# Mutating a minibinder against a core-binding domain protein

The target is a core-binding (CB) domain-containing protein from Bacillota.

Target sequence: MASLIHEISSHAYSKAKHLKSPGKDESGNPVEVVRITKKSERQYKNHAIKFGLWCKENYKCRHFDDCKPHIQDYADFLIKEGYSASTIHTYLAAVCRVWNVAMDTIQKPVRHTAQNTRSRGTKASDSRKDTRREASPRLYDFASRVGLRRREYQKLSGGDLVKDKSGHLCIWVKGKGGKIQYQRILPSDIAFVRSYFEEKDADEYLFTREEIENKIDLHYLRACQAKRAYLYYLDAIRDPAFREQLIRELEVRFKDNGRELNHDQIDGIYYLHGRNRKFALEHNLPVAYNRLALMAVSVFHLSHWRLDVTVCNYILAV

Starting binder sequence: SAMDKFAHLYHEARKKLPKFTKADRKEFQDIMDGVDDLASDVDDEEEFEKRMGELLAQLRALVAKH

Predicted starting complex, target first:
């Protein structure tokens, strides 16, 4: 205990002088060194010790070098526990600095601030893809919030706003082959979506055939709402009580569909690989996605069971 | 996989939408409707790959016109 903490503290101190500035190695060769302020030095030390104690508890690590192989395990643990992307980055930055690991080799959630503000499609270039709103404004505005399959709008009626078994407001959908689906409405969208059902008889259709046959890329809008839902769940599962309740709600939905939720499906991170990883990197998009959040989106907002489809055909589409 | 290739090609198709004729847009909608249905309609991985490959071929042909 004391030996491990002492070792970590010593290494954290030696790394605290790494501000980005010119410097020299032990042989006198020019290198770039990173130095940090004294306040940041204390923060890095504290975060490094926390990781080391976690390694001792979970992997019986006794020495500084014993901890290094477990940095990815720690990142996965922090994500599973529902820490925010910002917090995870702060903790991993300290750990990676102290153990001399390149931060980009650790798979972790992407920070929301820069990507989230630019991914909502409010820029002129994105609006050009959606200029067809004028063709069917009511359907466009609905579909950007609750993106059903095109065929599902044909019989959407005043009686189709319901609650699922977990008490969430949903659109009830009788899908292809008579399969029943409950597509959730995000809390922030409830008032807007509910307004489409006000003063409708139970069997009265919400949309005309003309509104539905409009040449709008409804898949794109369905992808946009899926991405919004993902970001909602990613943030919301930071609360352990919400996270536990979400898992119970998923178990109910799986059971109602004759399936069993395998907790391995929702534990940890879905990592992009191959062509999709390359695409995401080239476009400054996330390469790592929380499996629990992905499953919630797949099941509650896309009415299917495949995390890979959710990422590849919906989230990356936007 | 066919899914990965489709996801990439979709971005190219979106860029070309202003050039699509009315018939091409209808075909594009039909392809996307197929994508929206596929994960819910097909559980078998081999059948999913086959069906996605068919949609990919349709999208490639559509994009190649433009």
């Amino acid at each position: 205990m004391a030996s491990l903490i002492h070792e970590i503290s010593s290494h954290a101190y030696s790394k605290a002088k790494h501000l980005k500035s010119p410097g020299k190695d032990e042989s006198g060769n020019p290198v770039e060194v990173v130095r940090i302020t004294k306040k940041s030095e204390r923060q890095y030390k504290n975060h490094a010790i926390k990781f080391g104690l976690w390694c001792k508890e979970n992997y019986k690590c006794r020495h500084f070098d014993d901890c290094k192989p477990h940095i990815q395990d720690y990142a996965d643990f922090l994500i599973k526990e529902g820490y925010s992307a910002s917090t995870i980055h702060t903790y991993l930055a300290a750990v990676c600095r102290v153990w001399n690991v390149a931060m980009d080799t650790i798979q972790k959630p992407v920070r929301h601030t820069a990507q989230n503000t630019r991914s909502r499609g409010t820029k002129a270039s994105d609006s050009r893809k959606d200029t067809r709103r004028e063709a069917s404004p009511r359907l466009y505005d609905f579909a950007s919030r609750v993106g059903l399959r095109r065929r599902e709008y044909q019989k959407l009626s005043g009686g189709d706003l319901v609650k699922d078994k977990s008490g969430h407001l949903c659109i009830w959908v009788k899908g292809k082959g008579g399969k029943i689906q409950y597509q959730r409405i995000l809390p922030s969208d409830i008032a807007f979506v509910r307004s489409y059902f006000e003063e409708k008889d139970a069997d009265e259709y919400l949309f005309t055939r003309e509104e539905i046959e409009n040449k709008i890329d409804l898949h794109y809008l369905r992808a946009c709402q899926a991405k919004r839902a993902y970001l909602y769940y990613l943030d919301a599962i930071r609360d352990p009580a919400f996270r536990e309740q979400l898992i119970r709600e998923l178990e109910v939905r799986f059971k109602d569909n004759g399936r069993e939720l395998n907790h391995d499906q929702i534990d940890g991170i879905y990592y992009l690989h191959g062509r999709n990883r390359k695409f995401a990197l080239e476009h400054n998009l996330p390469v790592a996605y929380n499996r629990l959040a992905l499953m919630a989106v797949s099941v509650f907002h896309l009415s299917h069971w495949r995390l890979d489809v959710t990422v590849c055909n919906y989230i990356l589409a936007v | 996989s066919a899914m990965d290739k489709f996801a990439h090609l979709y971005h190219e198709a979106r860029k070309k939408l202003p050039k699509f004729t009315k018939a091409d847009r209808k075909e594009f909608q039909d392809i996307m409707d197929g994508v929206d249905d596929l994960a819910s309609d097909v559980d078998d991985e081999e059948e999913f790959e086959k069906r996605m490959g068919e949609l990919l071929a349709q999208l490639r042909a559509l994009v190649a016109k433009h």

All structures and outcomes described here are computed predictions, and none has been tested experimentally.

## Trial 1: H11F and Q29E

In the binder's first helix, H11 rests against target F279 and A317 and hydrogen bonds to the L316 backbone. In its second helix, Q29 touches target R150.

Together, the mutations are predicted to strengthen binding, and this design becomes the baseline. F11 keeps the nonpolar contacts without the hydrogen bond, while E29 forms a salt bridge with R150. Phenylalanine plausibly suits the hydrophobic patch, and glutamate the positive charge, but their contributions cannot be separated.

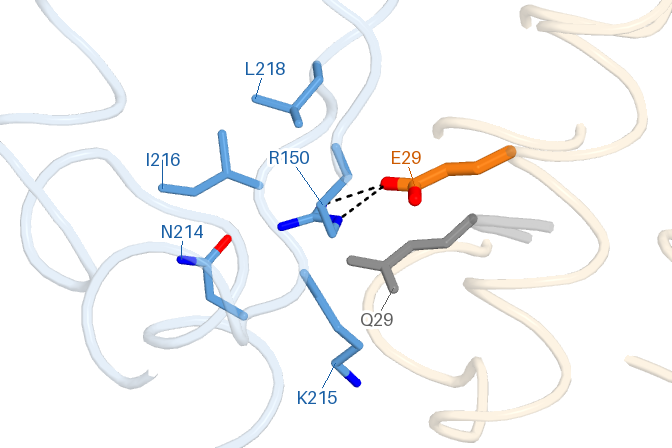
Q29E is shown with target R150 and K215, with the old side chain gray, the new one orange and target residues blue. Only one of the repeated predictions is pictured each time, with dashes for its possible hydrogen bonds; only those that persist from model to model count as bonds in the text.

## Trial 2: K22Y and D43Q

Binder K22, in helix 2, grazes target E213, and the loop residue D43 forms a salt bridge with target R259.

The pair is predicted to be neutral, so the baseline stays. Y22 hydrogen bonds to target D130 and lies against N214 and K215, while Q43 touches R259 without pairing charges. The gain and loss may cancel, or neither may matter much.

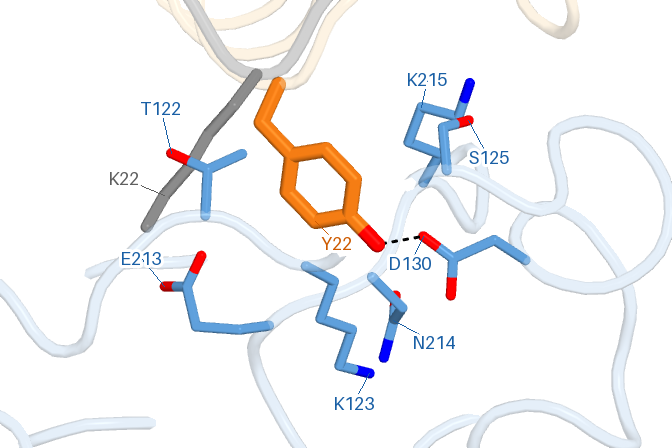
K22Y is shown with target D130, E213, N214 and K215.

## Trial 3: F11N, R14K and S40A

In helix 1, F11 contacts target F279 and A317, while R14 pairs with target D217 and touches Y220. In helix 2, S40 meets target H304 and hydrogen bonds through its backbone to R259 and W305.

This variant scores far below the baseline and is discarded. The binder cannot be placed reliably, so no new contacts can explain the result. Losing the aromatic ring at position 11 is one possible cause.

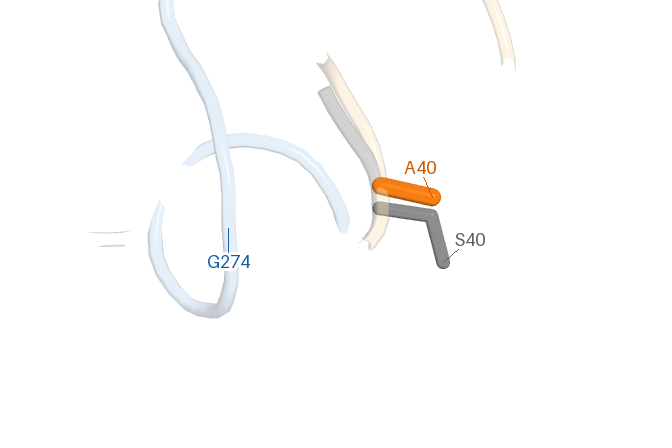
S40A is shown near target G274, with the old binder superimposed on the new pose.

## Trial 4: D33L and F48H

D33, in helix 2, forms salt bridges with target R149 and R151. F48, in helix 3, leans on target R306.

The modelled interface deteriorates sharply, and neither mutation is kept. L33 merely touches R151, whereas H48 retains contact with R306 and adds a hydrogen bond. Removing a negative charge beside the arginines seems the likelier cost, although this trial does not isolate it.

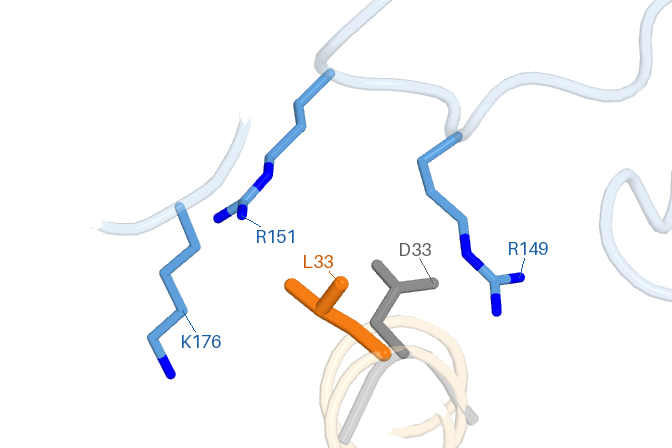
D33L is shown with target R149, R151 and K176.

## Trial 5: M3W, R25W and D33Q

M3, in helix 1, sits against target V309 and C312. R25, in helix 2, pairs with target E213 and lies against the similarly charged R150 and K215. Binder D33 bridges target R149 and R151.

The combination comes out far behind in the prediction and is dropped. W3 contacts target D308 and C312, W25 loses the E213 salt bridge, and Q33 hydrogen bonds to R151. A neutral amide may be a poor substitute for aspartate here, but either bulky tryptophan could also contribute.

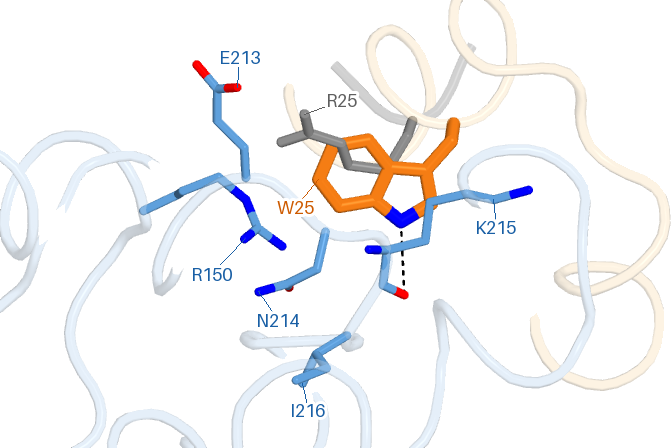
R25W is shown with target R150, E213 and K215.

## Trial 6: T21W, D33Y and A39W

The binder's loop residue T21 has no consistent partner. In helix 2, D33 pairs with target R149 and R151, and A39 nestles against target H304, R306 and V309.

These mutations are predicted to weaken binding greatly, leaving the baseline unchanged. No dependable arrangement of the complex emerges. Crowding at position 39 and lost charge at 33 are reasonable suspicions, without contacts to confirm them.

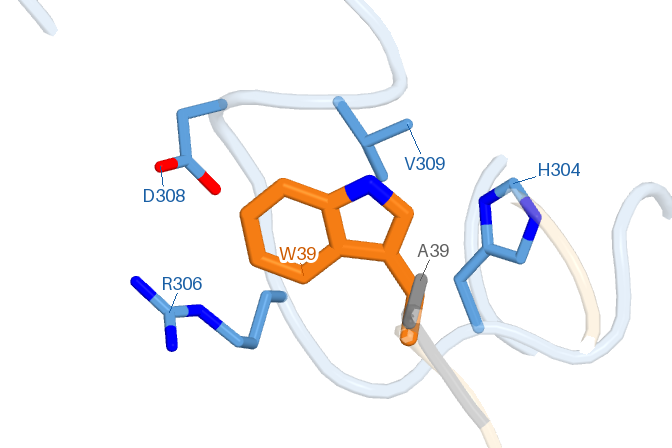
A39W is shown with target H304, R306, D308 and V309.

## Trial 7: M3Y, Y10F and D43E

Binder M3 touches target V309 and C312. Y10, also in helix 1, hydrogen bonds to target D217 and contacts H219 and A317. Binder D43 pairs with target R259.

The modelled interface improves, and all three mutations enter the baseline. Y3 spreads across target D308, V309, C312 and N313, hydrogen bonding to N313. F10 gives up the D217 bond but adds contact with N313, and E43 touches R259 without a salt bridge. Fuller packing against this target helix may outweigh the lost polar interactions, though no single mutation can be credited.

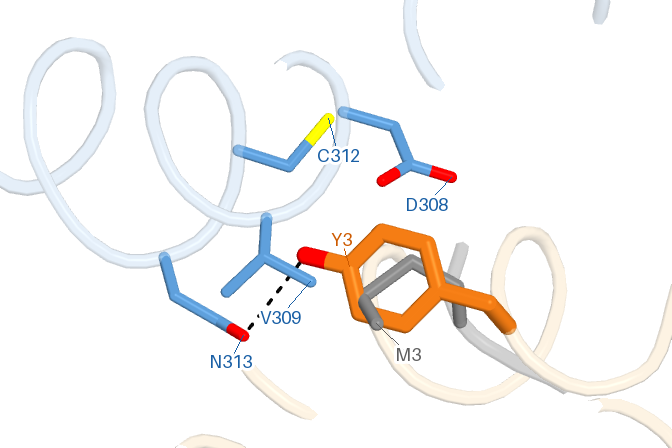
M3Y is shown with target D308, V309, C312 and N313.

## Trial 8: Y3E, F11N and L17V

Along helix 1, Y3 covers the target patch from D308 to N313, F11 now contacts target F279, C312 and L316, and L17 brushes target D217.

The set is predicted to be strongly deleterious and is not retained. E3 puts negative charge beside D308 and loses the N313 bond, N11 reaches only F279, and V17 has no stable contact. Charge repulsion and reduced hydrophobic packing probably both count against it.

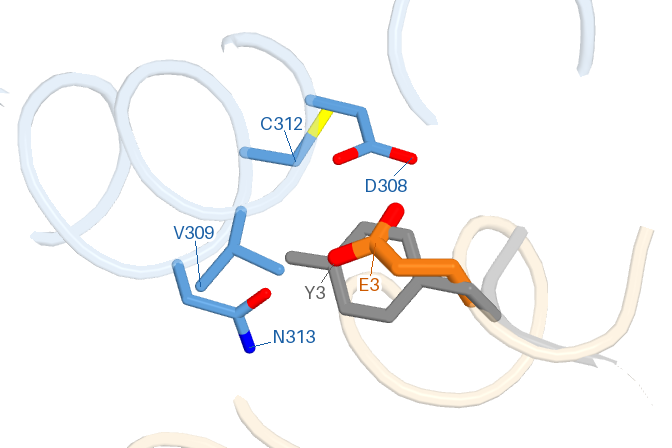
Y3E is shown with target D308, V309, C312 and N313.

## Trial 9: D4S, D33Y and D36T

D4, in helix 1, hydrogen bonds to target H273. In helix 2, D33 pairs with target R151, while D36 forms salt bridges with target R149 and R222 and a hydrogen bond with Y314.

The design scores far below the baseline and is set aside. The binder adopts a different pose, with Y33 against target R42 and N46, and T36 against target K45, N46 and I49. This move suggests that the replaced aspartates help hold it at the arginine-rich site.

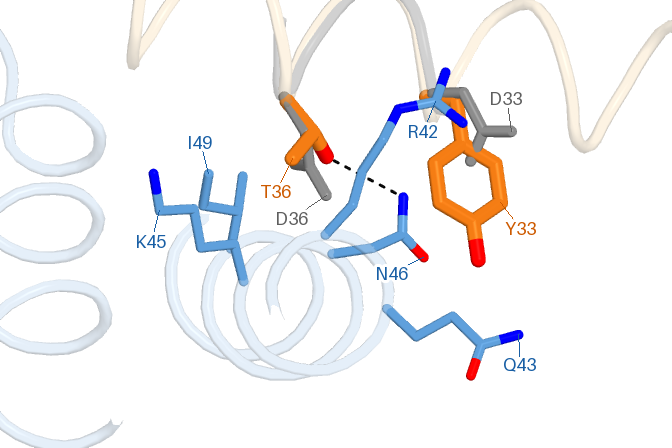
D36T and D33Y are shown with target R42, K45, N46 and I49, with the old binder superimposed on the new pose.

## Trial 10: F11V, M32H and D36W

Binder F11 lies against target F279, C312 and L316. In helix 2, M32 touches target H219 and N313, and D36 engages target R149, R222 and Y314.

The modelled interface deteriorates markedly, so the baseline stands. V11 retains only F279, and H32 hydrogen bonds to H219. W36 lies against the arginines and bonds to the target L302 backbone, but cannot form salt bridges. The new hydrogen bonds apparently fail to repay the lost charge pairing and aromatic packing.

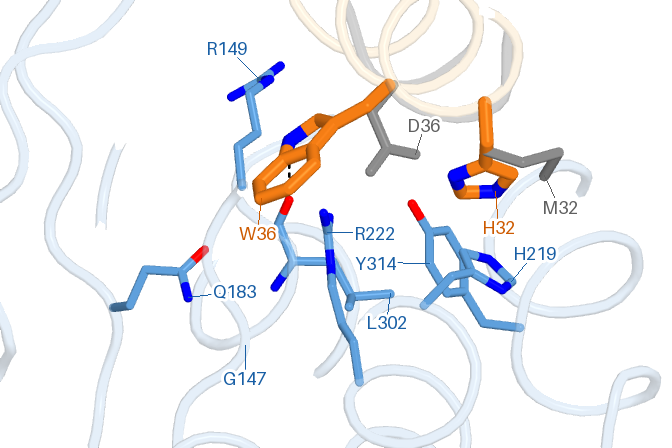
D36W and M32H are shown with target R149, H219, R222, L302 and Y314.

## Trial 11: K15A, M32L and S40A

K15, in helix 1, makes no lasting target contact. Binder M32 touches target H219 and N313, while S40 hydrogen bonds to the target S303 backbone and, through its own backbone, to R259 and W305.

The variant comes out about level in the prediction and is not adopted. A15 remains free, L32 keeps H219, and A40 preserves the backbone bonds while losing the bond to S303. The serine hydroxyl thus appears dispensable here, which points tentatively to F11N or R14K as the problem in trial 3.

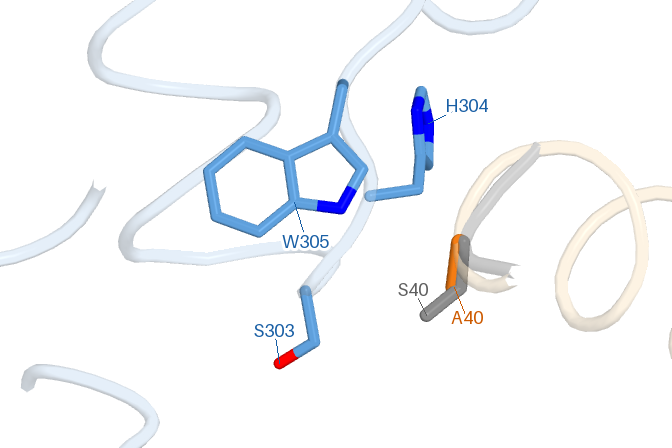
S40A is shown with target S303, H304 and W305.

## Trial 12: Y3F, F10M and E29G

Binder Y3 hydrogen bonds to target N313, F10 contacts target H219, N313 and A317, and E29 pairs with target R150.

The mutations are predicted to weaken binding substantially and are discarded. F3 keeps only target D308 and C312, M10 keeps only N313, and G29 loses R150. Any of these losses could matter, and glycine may also destabilize helix 2.

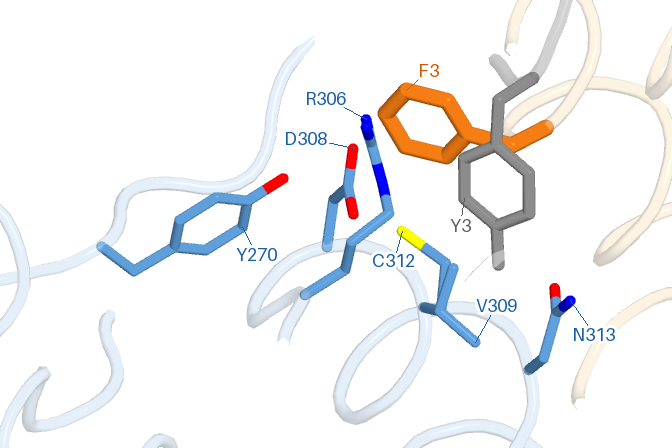
Y3F is shown with target D308, V309, C312 and N313.

## Trial 13: K15E, L17Y and E49Q

Neither K15 in helix 1 nor E49 in helix 3 contacts the target consistently, and binder L17 only skims target D217.

This design scores above the baseline and replaces it. Y17 rests against D217, while E15 lightly touches target F279 and H283, and Q49 grazes target R306. Elsewhere, binder Y3 gains a hydrogen bond to the target D308 backbone, and R14 gains one to target H219. The added packing and these adjustments may help, but the contacts offer no clear single cause.

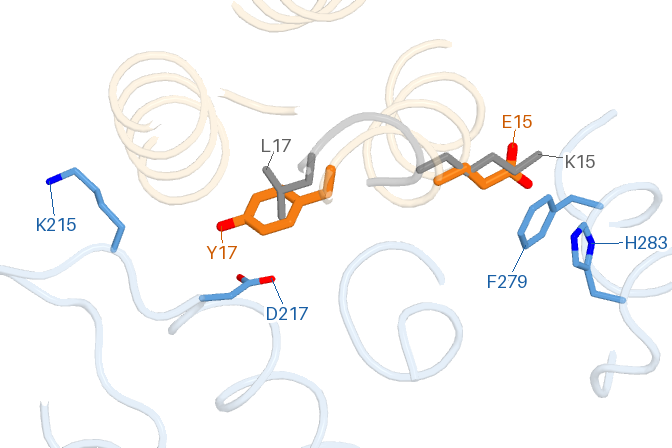
L17Y and K15E are shown with target K215, D217, F279 and H283.

## Trial 14: D37N, E43K and Q49F

D37, in helix 2, forms a salt bridge with target R151. Binder E43 lies against target R259, and Q49 just reaches target R306.

The combination is predicted to be highly deleterious and is rejected. N37 loses the salt bridge, K43 stays against R259, and F49 makes only glancing contacts. Helix 1 also changes some partners. Making the binder more positive beside target arginines is a plausible cause, though the mutations are not tested separately.

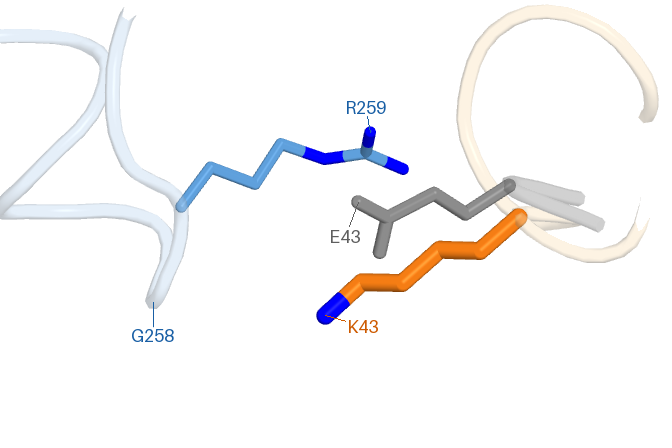
E43K is shown with target G258 and R259.

## The resulting design and what the target favors

The best design is that of trial 13, which comes out far ahead of the start in the prediction. It carries M3Y, Y10F, H11F, K15E, L17Y, Q29E, D43E and E49Q, and its interface is modelled with confidence.

Final binder sequence: SAYDKFAHLFFEAREKYPKFTKADRKEFEDIMDGVDDLASDVEDEEEFQKRMGELLAQLRALVAKH

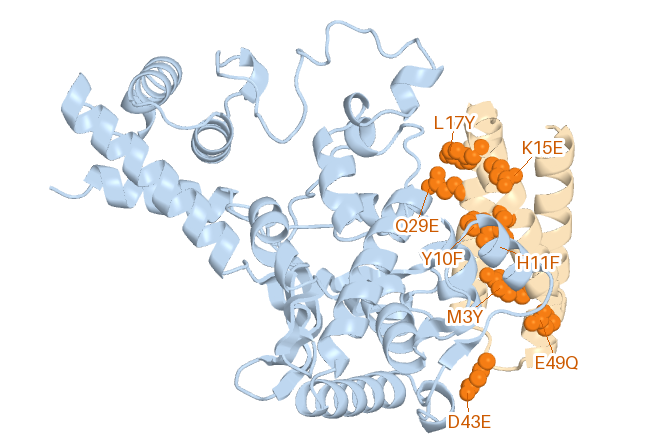
The final complex is shown with the target pale blue, the binder pale orange and side chains that differ from the start as orange spheres.

The predictions favor an aromatic face on binder helix 1: tyrosine at 3 to pack and hydrogen bond at target D308 and N313, phenylalanine at 10 against target H219 and A317, and phenylalanine at 11 against target F279 and L316. Binder R14 and Y17 extend this face to target D217.

On helix 2, they favor acidic residues at 29, 33, 36 and 37, facing target R149, R150, R151 and R222. Small residues appear to suit 39 and 40, where the binder approaches target H304 and W305, and position 32 accepts methionine or leucine.

Because every trial combines mutations, these preferences remain inferences. With that limit, the predictions argue against neutralizing the acidic face of helix 2, shrinking binder F11, adding bulk at 39, or placing like charges beside target D308 or R259.